# A helical minibinder against a Fusobacterium DUF177 protein

The starting design is a 75-residue minibinder set against a DUF177 domain-containing protein from Fusobacterium.

Target sequence: MKIKLSEIDVVINKKFDYTISKLEDINLIEDIVVEGNIKKEKNEYVIFGKYSTKILTNCVRCLSEVIIDLNEKEFLGVAISKKEYEEYLNNLEKNMIMDDKDYLEIENDEIDIDEIVRQQLILDMPQYPSCYPECEDETYLKKYSGEETDSRWAGLMNIKINN

Starting design: DEEIYELLFRLLRNVDNKKEAKKLVKEILKVIKREFPKDAESLSRLLKMLKHSSGPNKKRIIVKVLKIIQKRSNQ

All structures and outcomes here are computed, and none has been confirmed by experiment.

Binder helix 1 rests on target Leu89, Leu92, Glu93 and Met96. Helix 3 covers target Ile122 and Leu123 and follows the loop from Met125 to Tyr128. Helix 4 crosses target Tyr88, Met98 and Gln119, pairing basic side chains with Asp99 and Asp102.

Mutations are always in the binder. Each candidate is compared with the working design, the best design so far.

## L12Q/P56D

Leu12 lies against target Leu89, and Pro56 against target Glu105 and Glu107. Predicted binding is impaired in the L12Q/P56D variant. Gln12 only grazes Leu89, while Asp56 brings a negative charge close to both glutamates. Repulsion and lost packing probably both contribute.

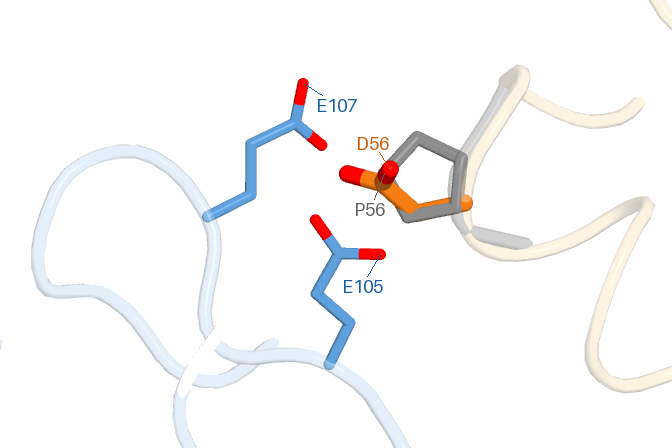
P56D beside target Glu105 and Glu107, with the old side chain gray, the new one orange and target residues blue. Throughout, dashed lines are the polar contacts of just the one model drawn; some don't hold up in repeat predictions, and the text doesn't count them.

## D39N/S53G/K64V

Asp39 skims target Gln127, Ser53 hydrogen-bonds to target Arg118, and Lys64 pairs with target Asp102 while lying along Gln119. For the binder carrying D39N/S53G/K64V, modelled association is strongly disfavored relative to the working design. The binder settles differently, with Asn39 bonded to target Glu93, Val64 on target Leu92 and Met98, and Gly53 without a lasting partner. Removing polar anchors may have released the original arrangement.

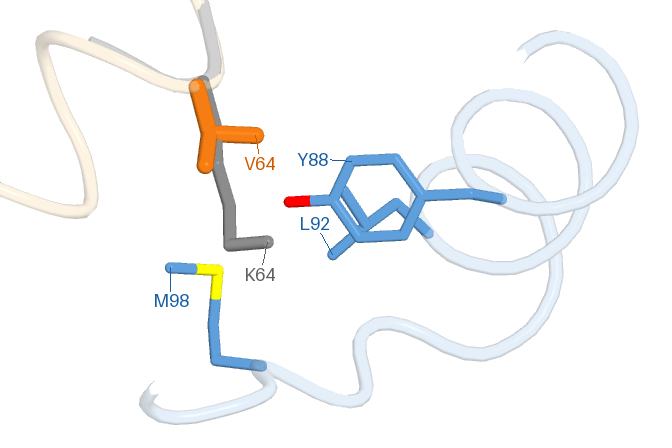
K64V near target Tyr88, Leu92 and Met98, with the old binder laid onto the new pose.

## S42T/N57Q/K64H

Ser42 makes a backbone hydrogen bond to target Gln127, Asn57 contacts target Glu115, and Lys64 holds its salt bridge to target Asp102. Of the working design and this variant, the better predicted binder is the working design, by far. The binder again shifts: Thr42 brushes target Leu89, Gln57 bonds to the backbone of target Met98, and His64 meets target Tyr85 and Met98. Both shifted candidates lack Lys64, which suggests that it helps fix the orientation.

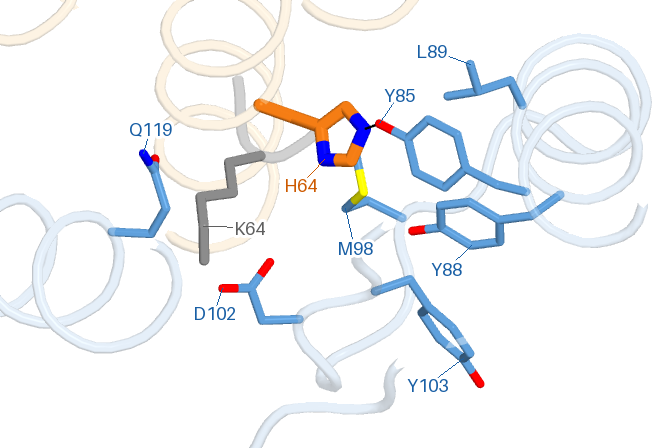
K64H among target Tyr85, Met98, Asp102 and Gln119.

## R45V/L46M/P56N

Arg45 stretches over target Ile122 and Met125 to the backbone of Pro126, Leu46 covers target Ile122 and Leu123, and Pro56 abuts target Glu105 and Glu107. When R45V/L46M/P56N is introduced, predicted binding declines. Asn56 gains a hydrogen bond to Glu107, but Val45 and Met46 hardly reach the hydrophobic patch, and neighboring contacts with target Gln127 disappear. Valine lacks both the length and the side-chain hydrogen-bond donors of arginine, which plausibly loosens helix 3.

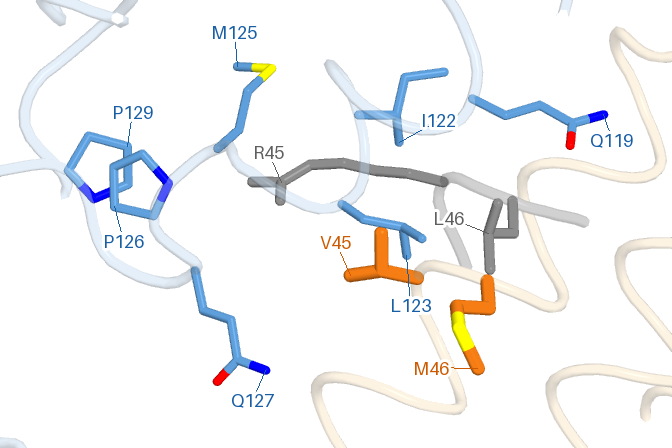
R45V/L46M beside target Ile122, Leu123, Met125 and Pro126.

## A40V/S54D

Ala40 sits at the fringe of target Gln127 and Tyr128, and Ser54 at the fringe of target Glu107. The computed effect of A40V/S54D on binding is strongly unfavorable. The variant cannot be placed reliably, so its contacts offer no explanation. Crowding by valine and repulsion between Asp54 and the target glutamate remain conjectures.

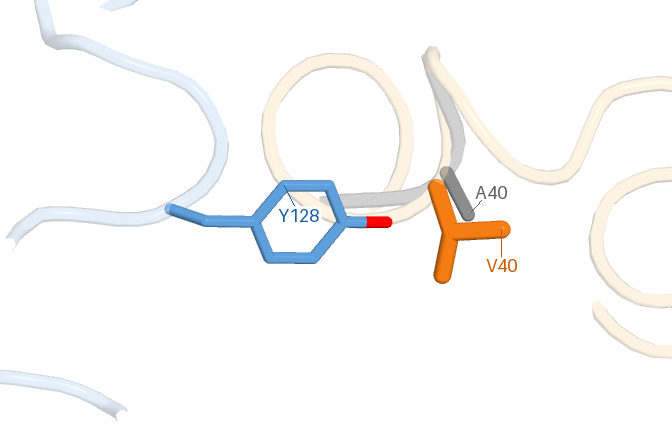
A40V near target Tyr128, with the variant laid onto the earlier design's pose.

## M49H/R60I

Met49 nestles among target Arg118, Gln119 and Ile122. Arg60 pairs with target Asp102, hydrogen-bonds to Gln119 and leans on Leu104. Predicted binding is essentially unchanged in the M49H/R60I variant, and the starting design is retained. His49 still touches Arg118 and Ile122, while Ile60 keeps only Leu104. Binder Lys67 takes up a salt bridge to Asp102, perhaps compensating for the missing arginine.

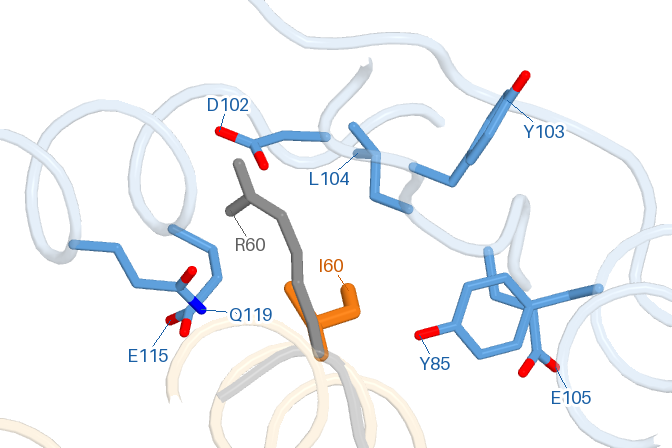
R60I among target Asp102, Leu104 and Gln119.

## D39F/S54T

Asp39 and Ser54 make only glancing contact with target Gln127 and Glu107, respectively. For the binder carrying D39F/S54T, modelled association is favored, and this candidate becomes the working design.

Both new residues remain peripheral. Binder Arg45 gains a hydrogen bond to the Gln127 backbone, while Lys67 loses its salt bridge to target Asp99. These contacts do not clearly explain the gain, though shedding a negative charge may help against an acidic target.

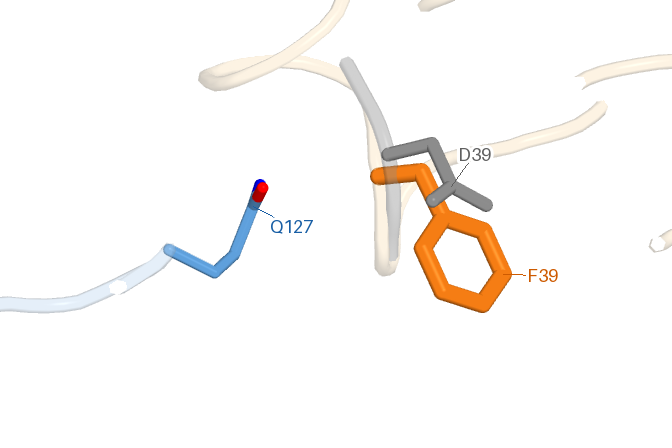
D39F next to target Gln127.

## K38L/K64L

Lys38 now bonds through its backbone to target Gln127, and Lys64 still engages target Asp102 and Gln119. Between the working design and the K38L/K64L variant, prediction prefers the working design. Leu38 preserves the backbone bond and Leu64 the packing, but Asp102 loses its salt bridges to both position 64 and binder Arg60. Binder Lys67 steps in, apparently without making up for the double loss.

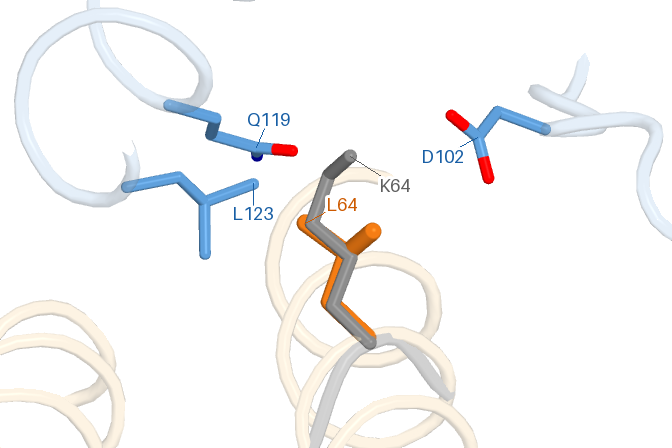
K64L beside target Asp102, Gln119 and Leu123.

## M49L/Q70E

Met49 contacts target Arg118, Gln119 and Ile122, while Gln70 rests on target Met98 and hydrogen-bonds to the Met96 backbone. With M49L/Q70E introduced, computed binding declines. Leu49 lets go of Gln119 and the backbone bond to Arg118, and Glu70 keeps only its packing. Unlike an amide, a carboxylate cannot donate a hydrogen bond to a backbone carbonyl, a likely part of the cost.

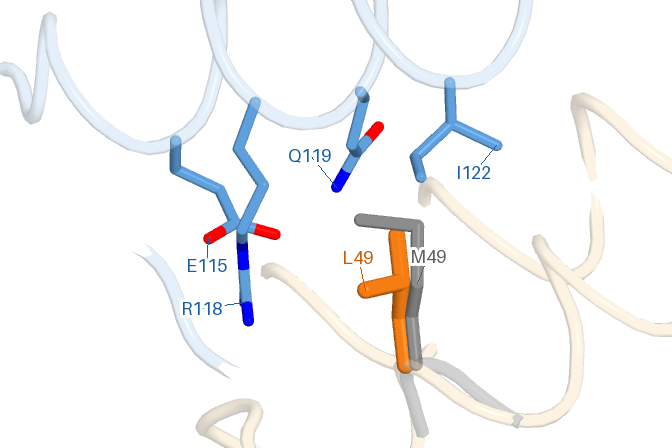
M49L among target Arg118, Gln119 and Ile122.

## R45E/H52G/V63I

Arg45 grips the backbone of target Pro126 and Gln127, His52 engages target Glu24 and Asp25, and Val63 sits on target Tyr88 and Leu92. The predicted effect of R45E/H52G/V63I on binding is strongly unfavorable. Ile63 extends to target Leu89, but neither Glu45 nor Gly52 keeps a persistent contact, and binder Pro37 and Ser42 lose their backbone bonds to the target loop. Losses along helix 3 and the following loop seem to outweigh the extra packing.

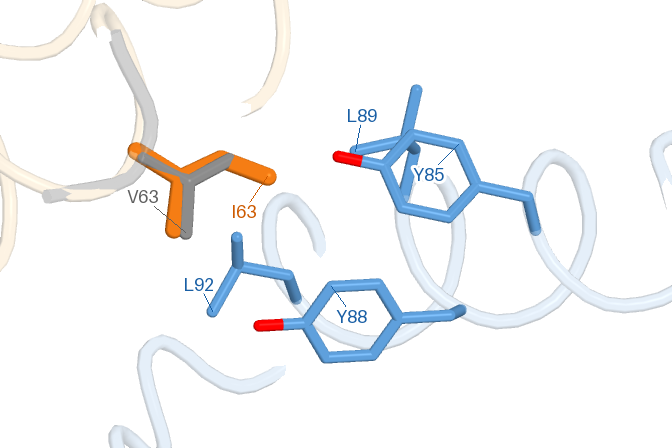
V63I against target Tyr88, Leu89 and Leu92.

## H52S/K59I/Q70V

His52 contacts target Glu24 and Asp25, Lys59 lies on target Tyr85, and Gln70 bonds to the backbone of target Met96. The H52S/K59I/Q70V variant is impaired in predicted binding. Ser52 keeps both partners and adds target Arg118, and Ile59 adds target Leu89. Val70 stays on target Met98 but cannot make the hydrogen bond. As with Q70E, the missing amide is a suspect, although neither candidate isolates it.

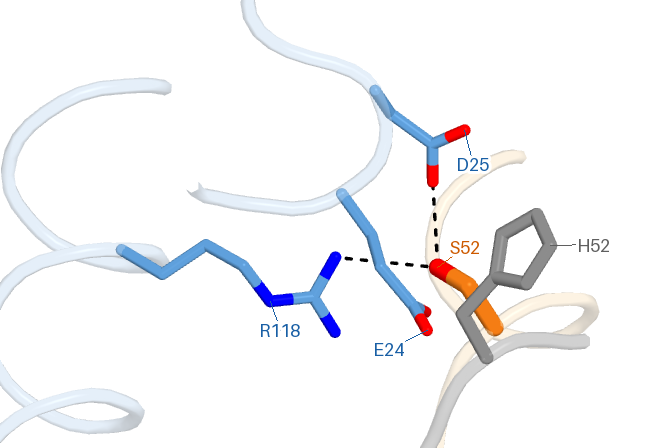
H52S beside target Glu24, Asp25 and Arg118.

## M49D/L66W

Met49 occupies its site between target Arg118, Gln119 and Ile122, while Leu66 just reaches target Leu92 and Met98. For the binder carrying M49D/L66W, modelled association is disfavored relative to the working design. Asp49 forms a salt bridge with Arg118 and Trp66 settles on Leu92, yet binder Tyr5 and Phe9 both leave target Met96. The bulky indole may disturb helix 1, and a carboxylate beside Ile122 may be costly to desolvate.

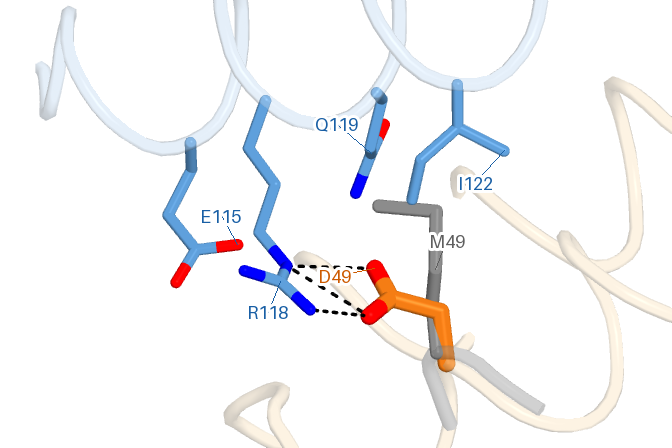
M49D among target Glu115, Arg118, Gln119 and Ile122.

## L12F/K38Y

Leu12 touches target Leu89 only lightly in the working design, and Lys38 makes its backbone bond to target Gln127. Of the working design and the L12F/K38Y variant, the former is by far the better predicted binder. Phe12 rests more fully on Leu89 and Tyr38 keeps the bond, while binder Pro37 loses its bond to target Tyr128. These small changes do not account for so large a decline.

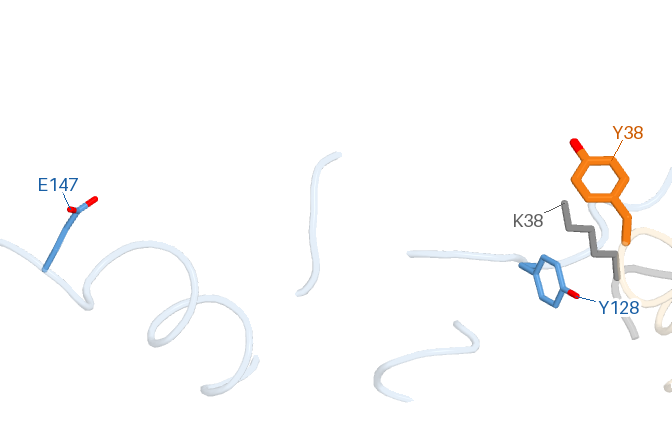
K38Y near target Tyr128 and Glu147.

## A40E/P56L/V63F

Ala40 borders target Gln127, Pro56 lies against target Glu105 and Glu107, and Val63 against target Tyr88 and Leu92. When A40E/P56L/V63F is introduced, predicted binding falls sharply. No trustworthy arrangement of the complex emerges, leaving the cause open. Phenylalanine may be too large for the valine's site, and both candidates that enlarge Ala40 lack a reliable placement, hinting at limited room there.

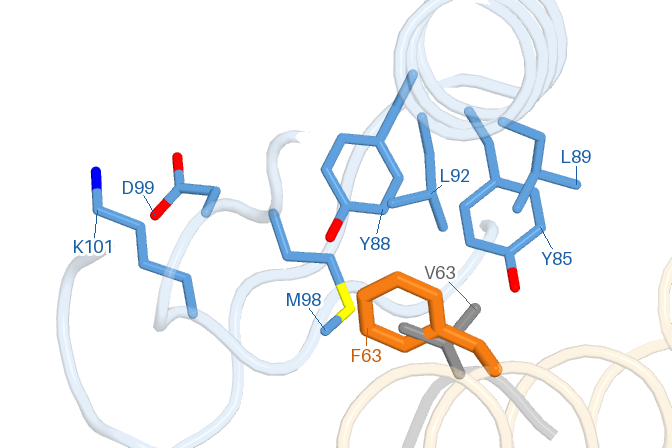
V63F near target Tyr88, Leu92 and Met98.

## Y5F/M49L/N57Q

Tyr5 rests on target Met96, Met49 on target Arg118, Gln119 and Ile122, and Asn57 on target Glu115. The computed effect of Y5F/M49L/N57Q on binding is favorable, and all three mutations are carried into the working design.

Each new residue keeps its predecessor's partners. Binder Thr54 gains a hydrogen bond to target Glu107 and Leu66 closes onto target Met98, although Pro37 loses its bond to target Tyr128. A subtly better fit is plausible, but no single mutation can be credited. M49L and N57Q both appeared in poorer candidates, which now casts more suspicion on their companions there.

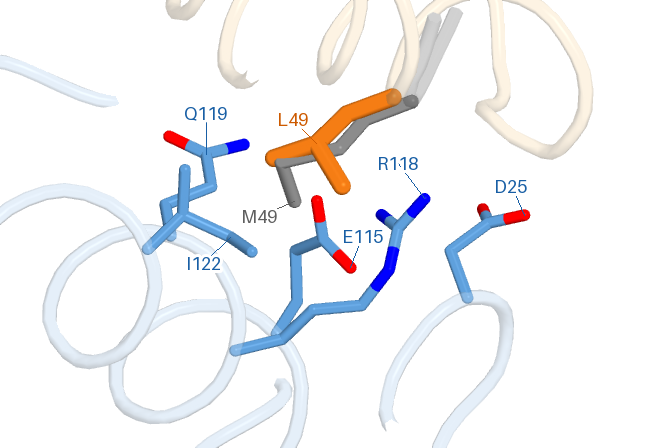
M49L beside target Glu115, Arg118, Gln119 and Ile122.

## Q57P/L66F

Gln57 contacts target Glu115, and Leu66 target Met98. Predicted binding is impaired in the Q57P/L66F variant. Pro57 stays on Glu115, Phe66 trades Met98 for target Leu92 and Met96, and binder Thr54 loses its bond to target Glu107. Proline may constrain the start of helix 4, and the ring at position 66, like tryptophan earlier, may fit less well than leucine.

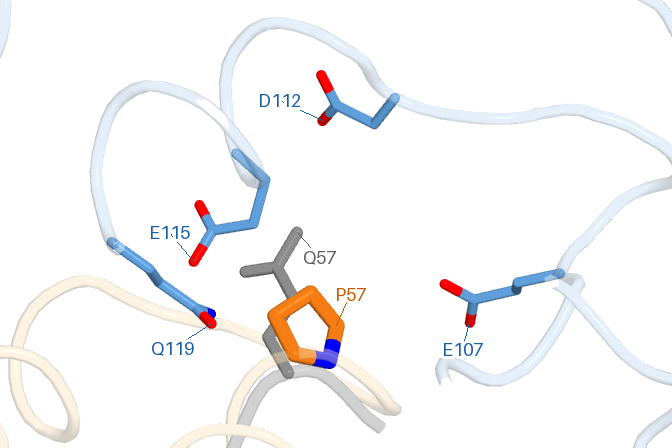
Q57P near target Glu107 and Glu115.

## What the target asks of a binder

The best design overall carries Y5F/D39F/M49L/S54T/N57Q. It is predicted to bind better than the starting design, and its interface is modelled with confidence.

Final design: DEEIFELLFRLLRNVDNKKEAKKLVKEILKVIKREFPKFAESLSRLLKLLKHSTGPQKKRIIVKVLKIIQKRSNQ

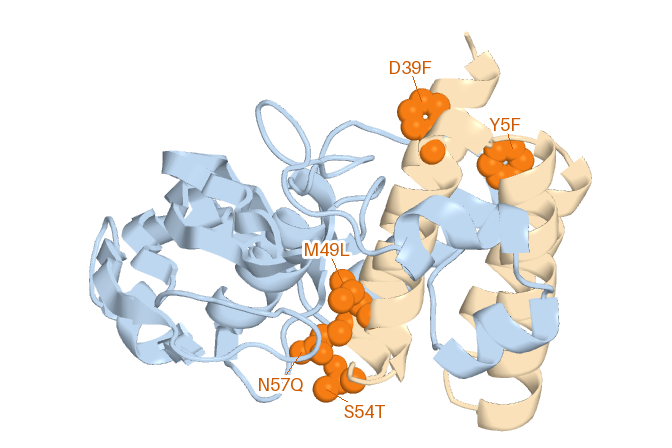
The final complex, with the target pale blue, the binder pale orange and side chains that differ from the start as orange spheres.

The predictions favor a basic face on binder helix 4. Lys64 pairs with target Asp102, and every candidate lacking it fares worse. Lys67 engages target Tyr88 and Asp99, whereas Arg60 appears more replaceable. Hydrogen-bond donors that reach the target's loop backbone are also favored: Arg45 for target Pro126 and Gln127, and Gln70 for target Met96.

Around these polar anchors, the preferred side chains are mostly nonpolar and of moderate size: Leu46 and Leu49 over target Ile122, Val63 on target Leu92, and Leu66 on target Met98. Helix 1 adds Phe5 and Phe9 on target Met96, and Leu12 on target Leu89. Uncharged Thr54, Pro56 and Gln57 suit the acidic rim of target Glu105, Glu107 and Glu115.

The predictions argue against carboxylates at binder positions 45, 49, 54, 56 and 70, aromatic rings at 12, 38, 63 and 66, and enlarging Ala40. Because every candidate combines mutations, these preferences are inferences. On the whole they favor conservative changes that keep the polar anchors over added bulk or new contacts gained at their expense.